# Fitting an antibody to a DUF4332 domain-containing protein

How can one antibody complement a surface that mixes nonpolar side chains, backbone groups and charges of both signs? Covering a nonpolar group releases water favorably, but covering a polar one is costly unless it finds a new partner. This is the problem posed by a largely helical site on a DUF4332 domain-containing protein from Actinomycetota.

Target: MPSIEAIEDIGSRHQARLKAADLGSCQNLLTAGATRRGRRVISETVGVAESRVLEWVNKADLMRIRGVSTQYSALLEAVGVDSIRKLRRSRLAQLHQALLDANDSRRNPLVQRLPSHGQIKGWIGQAKRLPQLVK

Starting antibody Fv: VH: EVQLVESGGGLVQPGGSLKLSCAASGFIFSNYFMNWVRQAPGKGLEWVARINNPINGSDTYYADSVKDRFTISRDDSKNTAYLQMNNLKTEDTAVYYCARKEPRRFSGFDYWGQGTLVTVSS VL: QTVVTQEPSLTVSPGGTVTLTCGSSTGAVADGETANWVQQKPGQAPRGLIGSDDERLSGTPARFSGSLLGGKAALTLSGVQPEDEAEYYCLLLSDTYAVFGGGTKLTVL

Computed backbone of the complex, before any changes:
Amino acid sequence: MPSIEAIEDIGSRHQARLKAADLGSCQNLLTAGATRRGRRVISETVGVAESRVLEWVNKADLMRIRGVSTQYSALLEAVGVDSIRKLRRSRLAQLHQALLDANDSRRNPLVQRLPSHGQIKGWIGQAKRLPQLVK
Amino acid sequence: EVQLVESGGGLVQPGGSLKLSCAASGFIFSNYFMNWVRQAPGKGLEWVARINNPINGSDTYYADSVKDRFTISRDDSKNTAYLQMNNLKTEDTAVYYCARKEPRRFSGFDYWGQGTLVTVSS
Amino acid sequence: QTVVTQEPSLTVSPGGTVTLTCGSSTGAVADGETANWVQQKPGQAPRGLIGSDDERLSGTPARFSGSLLGGKAALTLSGVQPEDEAEYYCLLLSDTYAVFGGGTKLTVL
Repeated sequence: MPSIEAIEDIGSRHQARLKAADLGSCQNLLTAGATRRGRRVISETVGVAESRVLEWVNKADLMRIRGVSTQYSALLEAVGVDSIRKLRRSRLAQLHQALLDANDSRRNPLVQRLPSHGQIKGWIGQAKRLPQLVK
Repeated sequence: EVQLVESGGGLVQPGGSLKLSCAASGFIFSNYFMNWVRQAPGKGLEWVARINNPINGSDTYYADSVKDRFTISRDDSKNTAYLQMNNLKTEDTAVYYCARKEPRRFSGFDYWGQGTLVTVSS
Repeated sequence: QTVVTQEPSLTVSPGGTVTLTCGSSTGAVADGETANWVQQKPGQAPRGLIGSDDERLSGTPARFSGSLLGGKAALTLSGVQPEDEAEYYCLLLSDTYAVFGGGTKLTVL
């Protein structure tokens, strides 16, 4: 799993604090932040709201899927697919249409290029092989 | 402007049925979870039911007090949520509100309607 | 079955600070649950204030803040205004259920 630098909405000050707490990888952030208690500890360590920590953890969770960037994870979250369990349950055509509608309804699109049917099919396939971690 | 408007309330005898509607406007209805919450006269709020958005399977969830008697549904082409209430009891007398919820796992009920009164009385 | 407990009533002077609490019969707010806060003024529909423990919903004034305090959910009002006189409901949300507390009547004197 990549560095937390792949989560673009973590500012440099917060990145430094996460790294100092040994949370500089998406895997470590995800593992530490999988539970509410863990997210509270991270929130206190970094100095941000627990809801903000949860957003970071959800992105790290979805980015376990190869080809899911921070922008694609934000688009998935915008339609309520904010976990591996939800992604594995998704129907390909329905998810593709929902992502299109969510991105196109925005004045500023979340992504410049919508994911293809093939990319989304690959994401769903990977999600079926991954455990649900975030509680 | 986000608006939720409940309708279909009224007076019904015990054992009767009633169908409530929640008409939505000002947002993309099919992206949101919808909830029904009721408030008996002089009492607090009680959650009744939720229906998820279509991408989350339109899954439904119910409070134990209404399970098997009430059915929540949605028609995304009409931007409307429904609550079918069967085998009504006097304790179902309440103002019924609809409320929307963002599809994020840990979001709250951000917009509410003004409610519709259901009275179950002989 | 989860039971959510709130103070029945609290009183605060204008400009004062008050904290409302929300407890659960299954212990502190559990993993997989979030605390939410709903305001209802007399004769009005409810209004969402706080979601996801501490996230202000649209239109919620900055004087309202949500937190977890000793494992219980808390709603803190700083600089209370007369218009804050209302009933405040704690709502515990999970993936499959939702439970309201009994509500706290806040009186501003």

All structures and binding outcomes here are computed, not measured. Antibody residues carry H: or L: for the heavy or light chain and are numbered sequentially along each; target residues have no prefix. Each variant is made from the running best and compared with it.

## H:I55->Y

The H:I55->Y variant is predicted to bind worse than the starting design. Neither has a reliable bound structure, so contacts cannot explain this CDR-H2 result. Isoleucine stays.

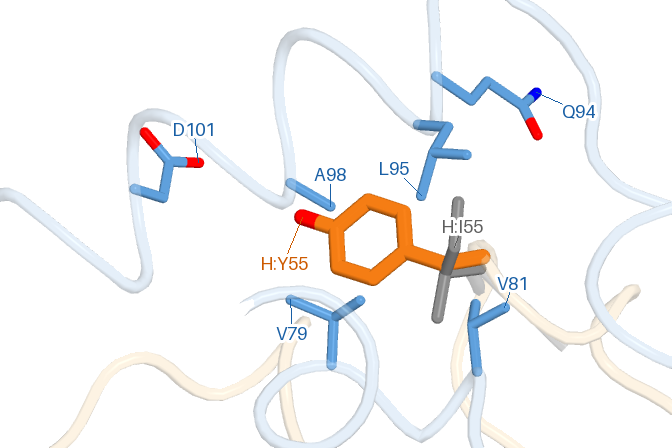
H:I55->Y with target V79, V81, L95 and A98, showing the old side chain in gray, the new in orange and target residues in blue. Only one of the repeated predictions is pictured each time, with dashes for its possible hydrogen bonds; only those that persist from model to model count as bonds in the text.

## H:I55->V

H:I55->V appears to improve predicted binding greatly and is carried forward. Where the placement was uncertain, valine now sits lightly against V79, V81, Q94, L95 and A98. It is one carbon smaller than isoleucine and much smaller than tyrosine, which suggests that this mostly nonpolar patch has little room.

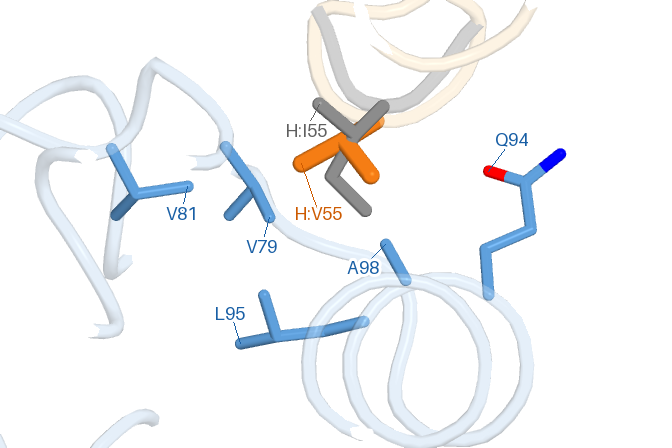
H:I55->V with target V79, V81, Q94, L95 and A98.

## H:N31->L

In the H:N31->L variant, the modelled interaction is strengthened, and the change is kept. In CDR-H1, asparagine only grazes V79, A98 and A102, whereas leucine rests against A98, D101 and A102. Two alanines plausibly suit a nonpolar partner. H:V55 also settles onto V79 and L95, although H:R105 loses a hydrogen bond to the V134 backbone and L:V29 leaves R36.

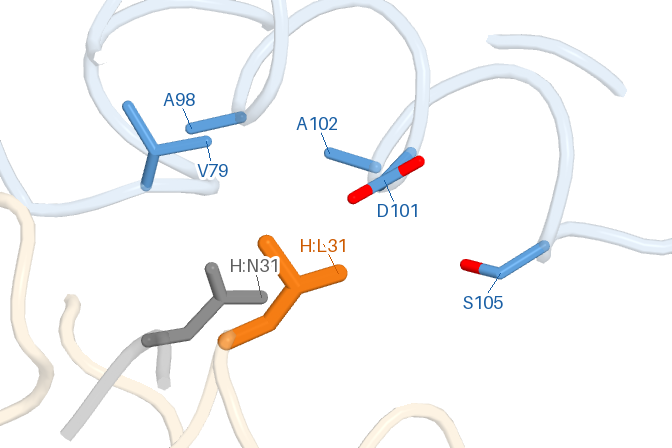
H:N31->L with target A98, D101 and A102.

## H:P103->L and H:F106->H

With H:P103->L and H:F106->H, the variant is predicted to fall far behind the running best. In CDR-H3, proline's packing against V79 and G80 gives way to glancing contacts. Phenylalanine lies against L54 and E55, but the more polar histidine finds no steady partner. Either loss could be responsible, and neither change is kept.

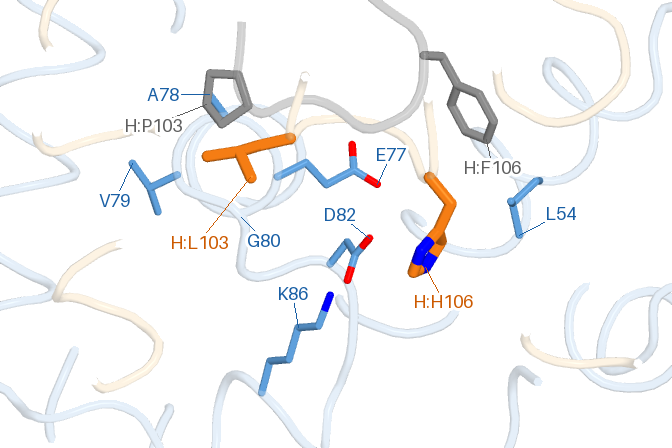
H:P103->L and H:F106->H with target L54, E77, V79 and G80.

## H:N56->G

For H:N56->G, predicted binding is down, so asparagine stays. This CDR-H2 residue hydrogen-bonds to the V79 backbone and, through its own backbone, to R89. Glycine merely brushes R89, and H:V55 loses its packing against V79 and A98. Removing the side chain may loosen this stretch of loop.

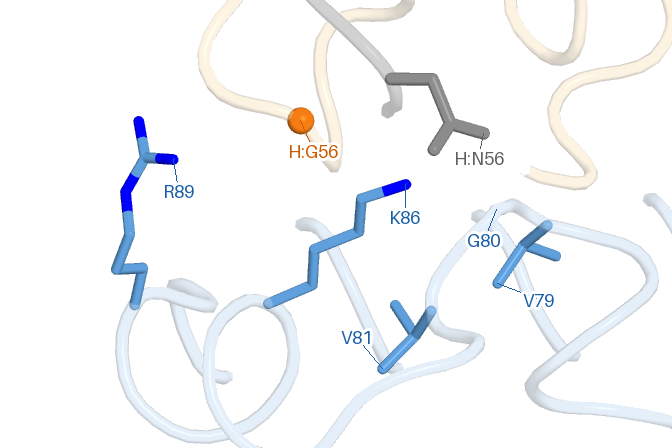
H:N56->G with target V79, G80 and R89.

## H:I28->H

The H:I28->H variant is expected to bind about as well as the running best and is not adopted. Isoleucine in CDR-H1 contacts D101 and S105, while histidine keeps only D101. The S105 contact seems to contribute little.

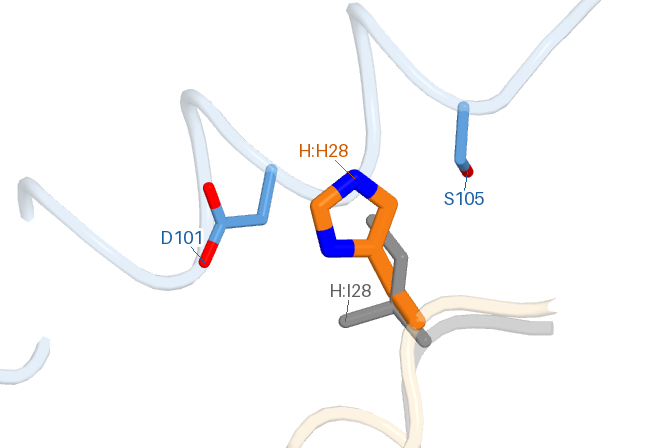
H:I28->H with target D101 and S105.

## H:N53->R

H:N53->R appears to impair predicted binding severely and is dropped. This CDR-H2 asparagine hydrogen-bonds to the V79 backbone; with arginine, the antibody cannot be placed reliably. A long, charged side chain probably does not fit where a short amide approaches the main chain.

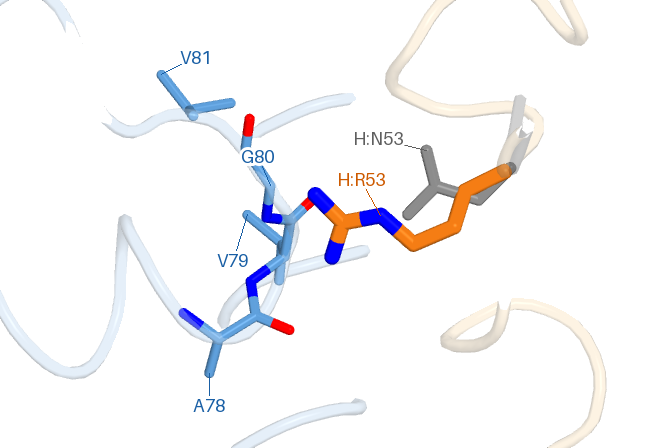
H:N53->R laid onto the earlier design's pose, with target A78, V79, G80 and V81.

## H:P103->V

In the H:P103->V variant, the computed interaction is weakened, so proline stays. Valine retains the contacts with V79 and G80 and adds A78, but H:V55 loses its packing against V79. A branched side chain may disturb the neighboring fit: touching more residues need not help.

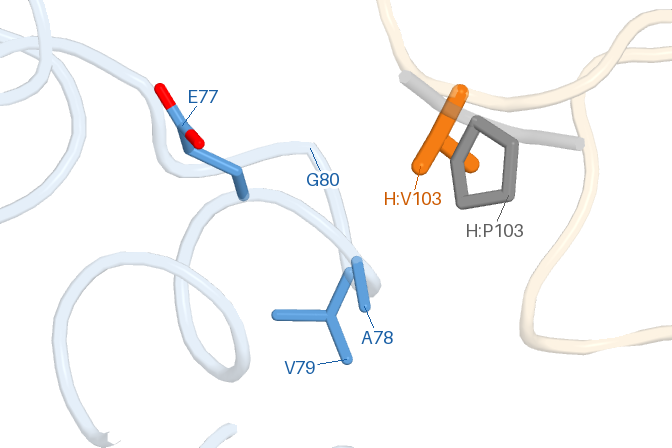
H:P103->V with target A78, V79 and G80.

## L:D31->S

With L:D31->S, the variant is predicted to outperform the running best, and it takes that place. Aspartate in CDR-L1 lies against R36. Serine keeps that contact, adds E50 and hydrogen-bonds to R39. Removing a negative charge near E50 may be the benefit, despite the nearby arginines. The gain comes even though H:I28 slips from S105 and H:P103 from G80.

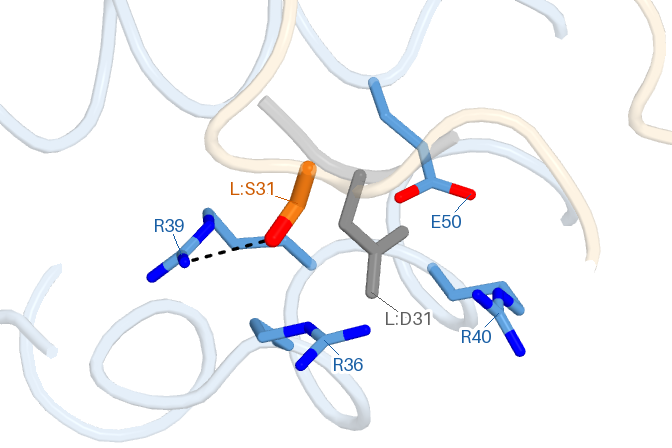
L:D31->S with target R36, R39 and E50.

## H:P103->W

For H:P103->W, predicted binding is sharply down, and proline again stays. It sits against V79, whereas the tryptophan variant has no dependable bound structure. The large indole ring probably exceeds the available space.

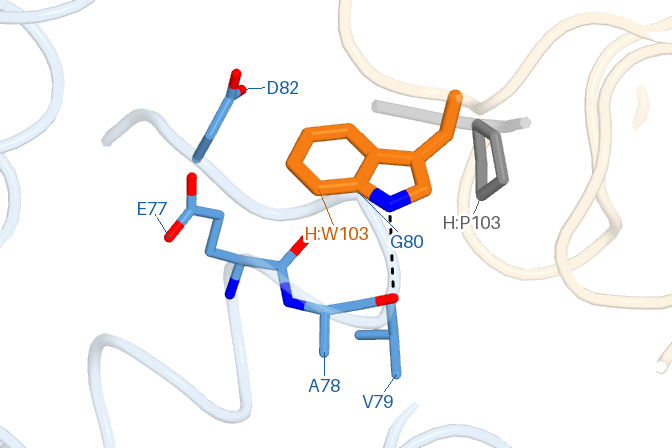
H:P103->W with target E77, V79, G80 and D82.

## L:T34->S and L:D53->M

The variant with L:T34->S and L:D53->M is predicted to bind better, and both changes carry forward. Position L:34 only skims S51 with either side chain. In CDR-L2, methionine trades aspartate's hydrogen bond to S51 for nonpolar contact with A49. Meanwhile H:R104 gains a salt bridge with E55 and packing against E77, although it nears the like-charged R52. The new contacts may explain the gain, but neither change can be credited alone.

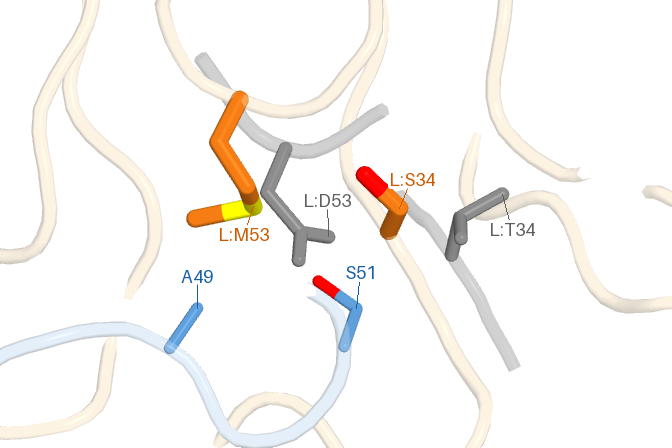
L:T34->S and L:D53->M with target A49 and S51.

## L:S52->D

L:S52->D appears to impair modelled binding and is not kept. Aspartate preserves this CDR-L2 position's backbone hydrogen bond to R52 and adds a salt bridge to it. However, it also lies close to the negative E55, and framework residue L:L68 loses its packing against A49. These costs seem to outweigh the new ion pair.

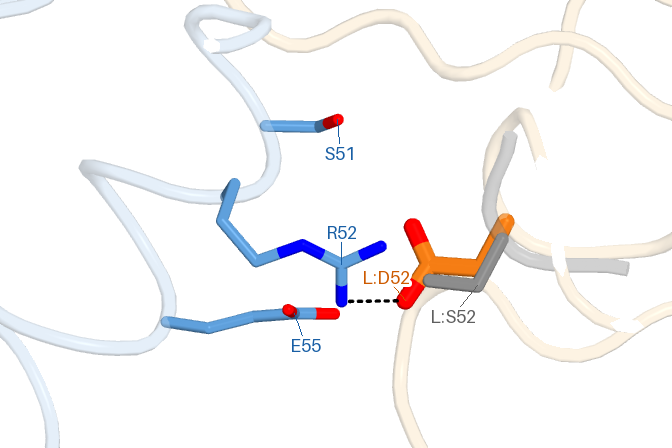
L:S52->D with target S51, R52 and E55.

## L:S31->G

In the L:S31->G variant, the predicted interaction is about preserved, and serine stays. In the current running best, serine hydrogen-bonds to E50; glycine only grazes E50 and S51. That bond therefore looks dispensable, consistent with the earlier gain coming from the removal of aspartate.

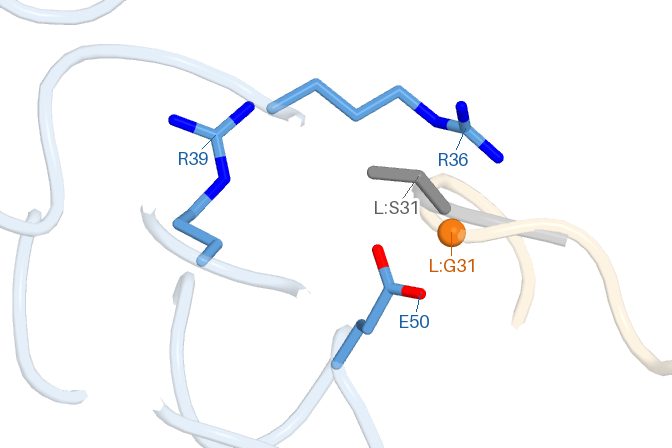
L:S31->G with target R36, R39 and E50.

## H:N56->M

Against H:N56->M, the running best is expected to remain the better binder. Methionine keeps asparagine's contact with G80 and reaches K86, but gives up the hydrogen bond to the V79 backbone. H:V55 also loses packing against L95 and A98, and L:D95 loses its salt bridge with K86. The longer side chain may unsettle its neighbors.

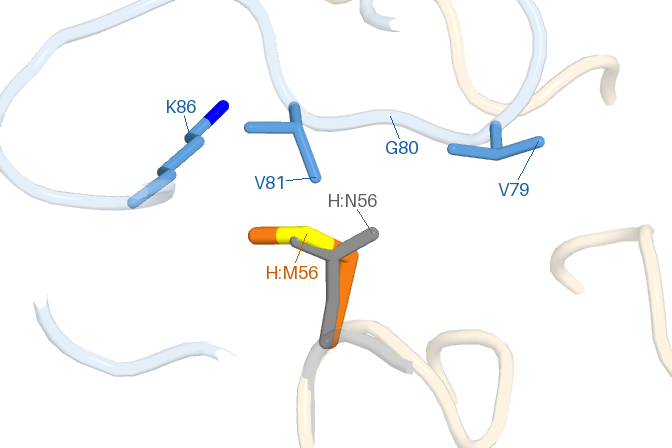
H:N56->M with target V79, G80 and K86.

## H:N56->L and H:P103->A

For H:N56->L with H:P103->A, predicted binding is roughly flat, and the pair is not adopted. Leucine loses the V79 hydrogen bond while contacting G80 and K86, and alanine meets V79 as proline does. L:S31 gains contact with R36, and H:V55 loses A98. The hydrogen bond thus seems replaceable in this combination, though one change could be masking the other's effect.

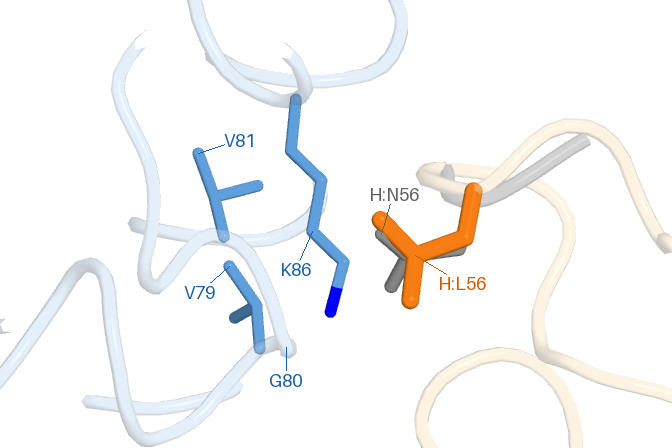
H:N56->L with target V79, G80 and K86.

## L:S31->N

The L:S31->N variant is predicted to bind about equally well, so serine remains. Asparagine gives up the hydrogen bond to E50 and makes only faint contact with R36 and E50. Serine, glycine and asparagine behave alike here, suggesting that lack of negative charge matters more than any particular bond.

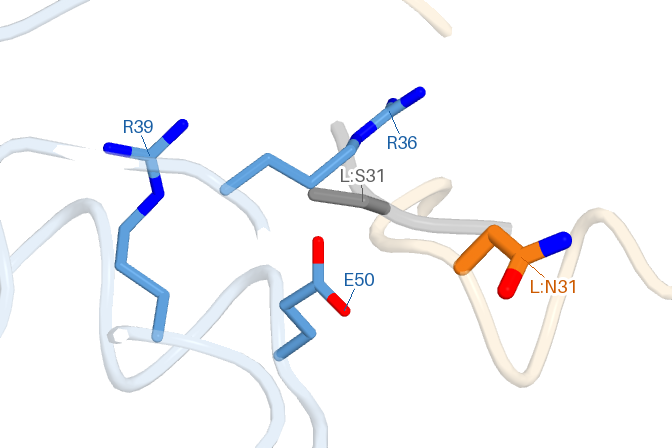
L:S31->N with target R36, R39 and E50.

## What this target wants from a binder

The overall best design carries H:I55->V, H:N31->L, L:D31->S, L:T34->S and L:D53->M, and is predicted to bind far better than the start.

Its sequence: VH: EVQLVESGGGLVQPGGSLKLSCAASGFIFSLYFMNWVRQAPGKGLEWVARINNPVNGSDTYYADSVKDRFTISRDDSKNTAYLQMNNLKTEDTAVYYCARKEPRRFSGFDYWGQGTLVTVSS VL: QTVVTQEPSLTVSPGGTVTLTCGSSTGAVASGESANWVQQKPGQAPRGLIGSMDERLSGTPARFSGSLLGGKAALTLSGVQPEDEAEYYCLLLSDTYAVFGGGTKLTVL

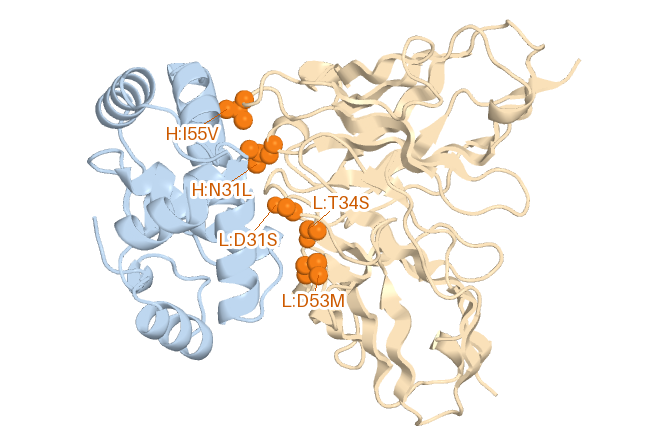
The whole final complex, with the target pale blue, the binder pale orange and side chains that differ from the start as orange spheres.

The predictions favor compact residues around V79 and the nearby helix: valine at H:55 against Q94, L95 and A98, and proline, or possibly alanine, at H:103. They favor the amides of H:N53 and H:N56 facing the V79 backbone, although leucine at H:56 is tolerated alongside H:A103. Larger nonpolar side chains sit elsewhere, with H:L31 against A98 and A102, H:F106 against L54, and L:M53 and L:L68 against A49.

The modelled salt bridges pair H:R104 with E55, H:R105 with D82, L:D54 and L:E55 with R52, and L:D95 with K86. At L:31, a small neutral residue is favored.

The predictions disfavor added bulk at H:53, H:55 and H:103, glycine or methionine at H:56, and aspartate at L:31 or L:52, where a target arginine invites an acid but a glutamate lies close by.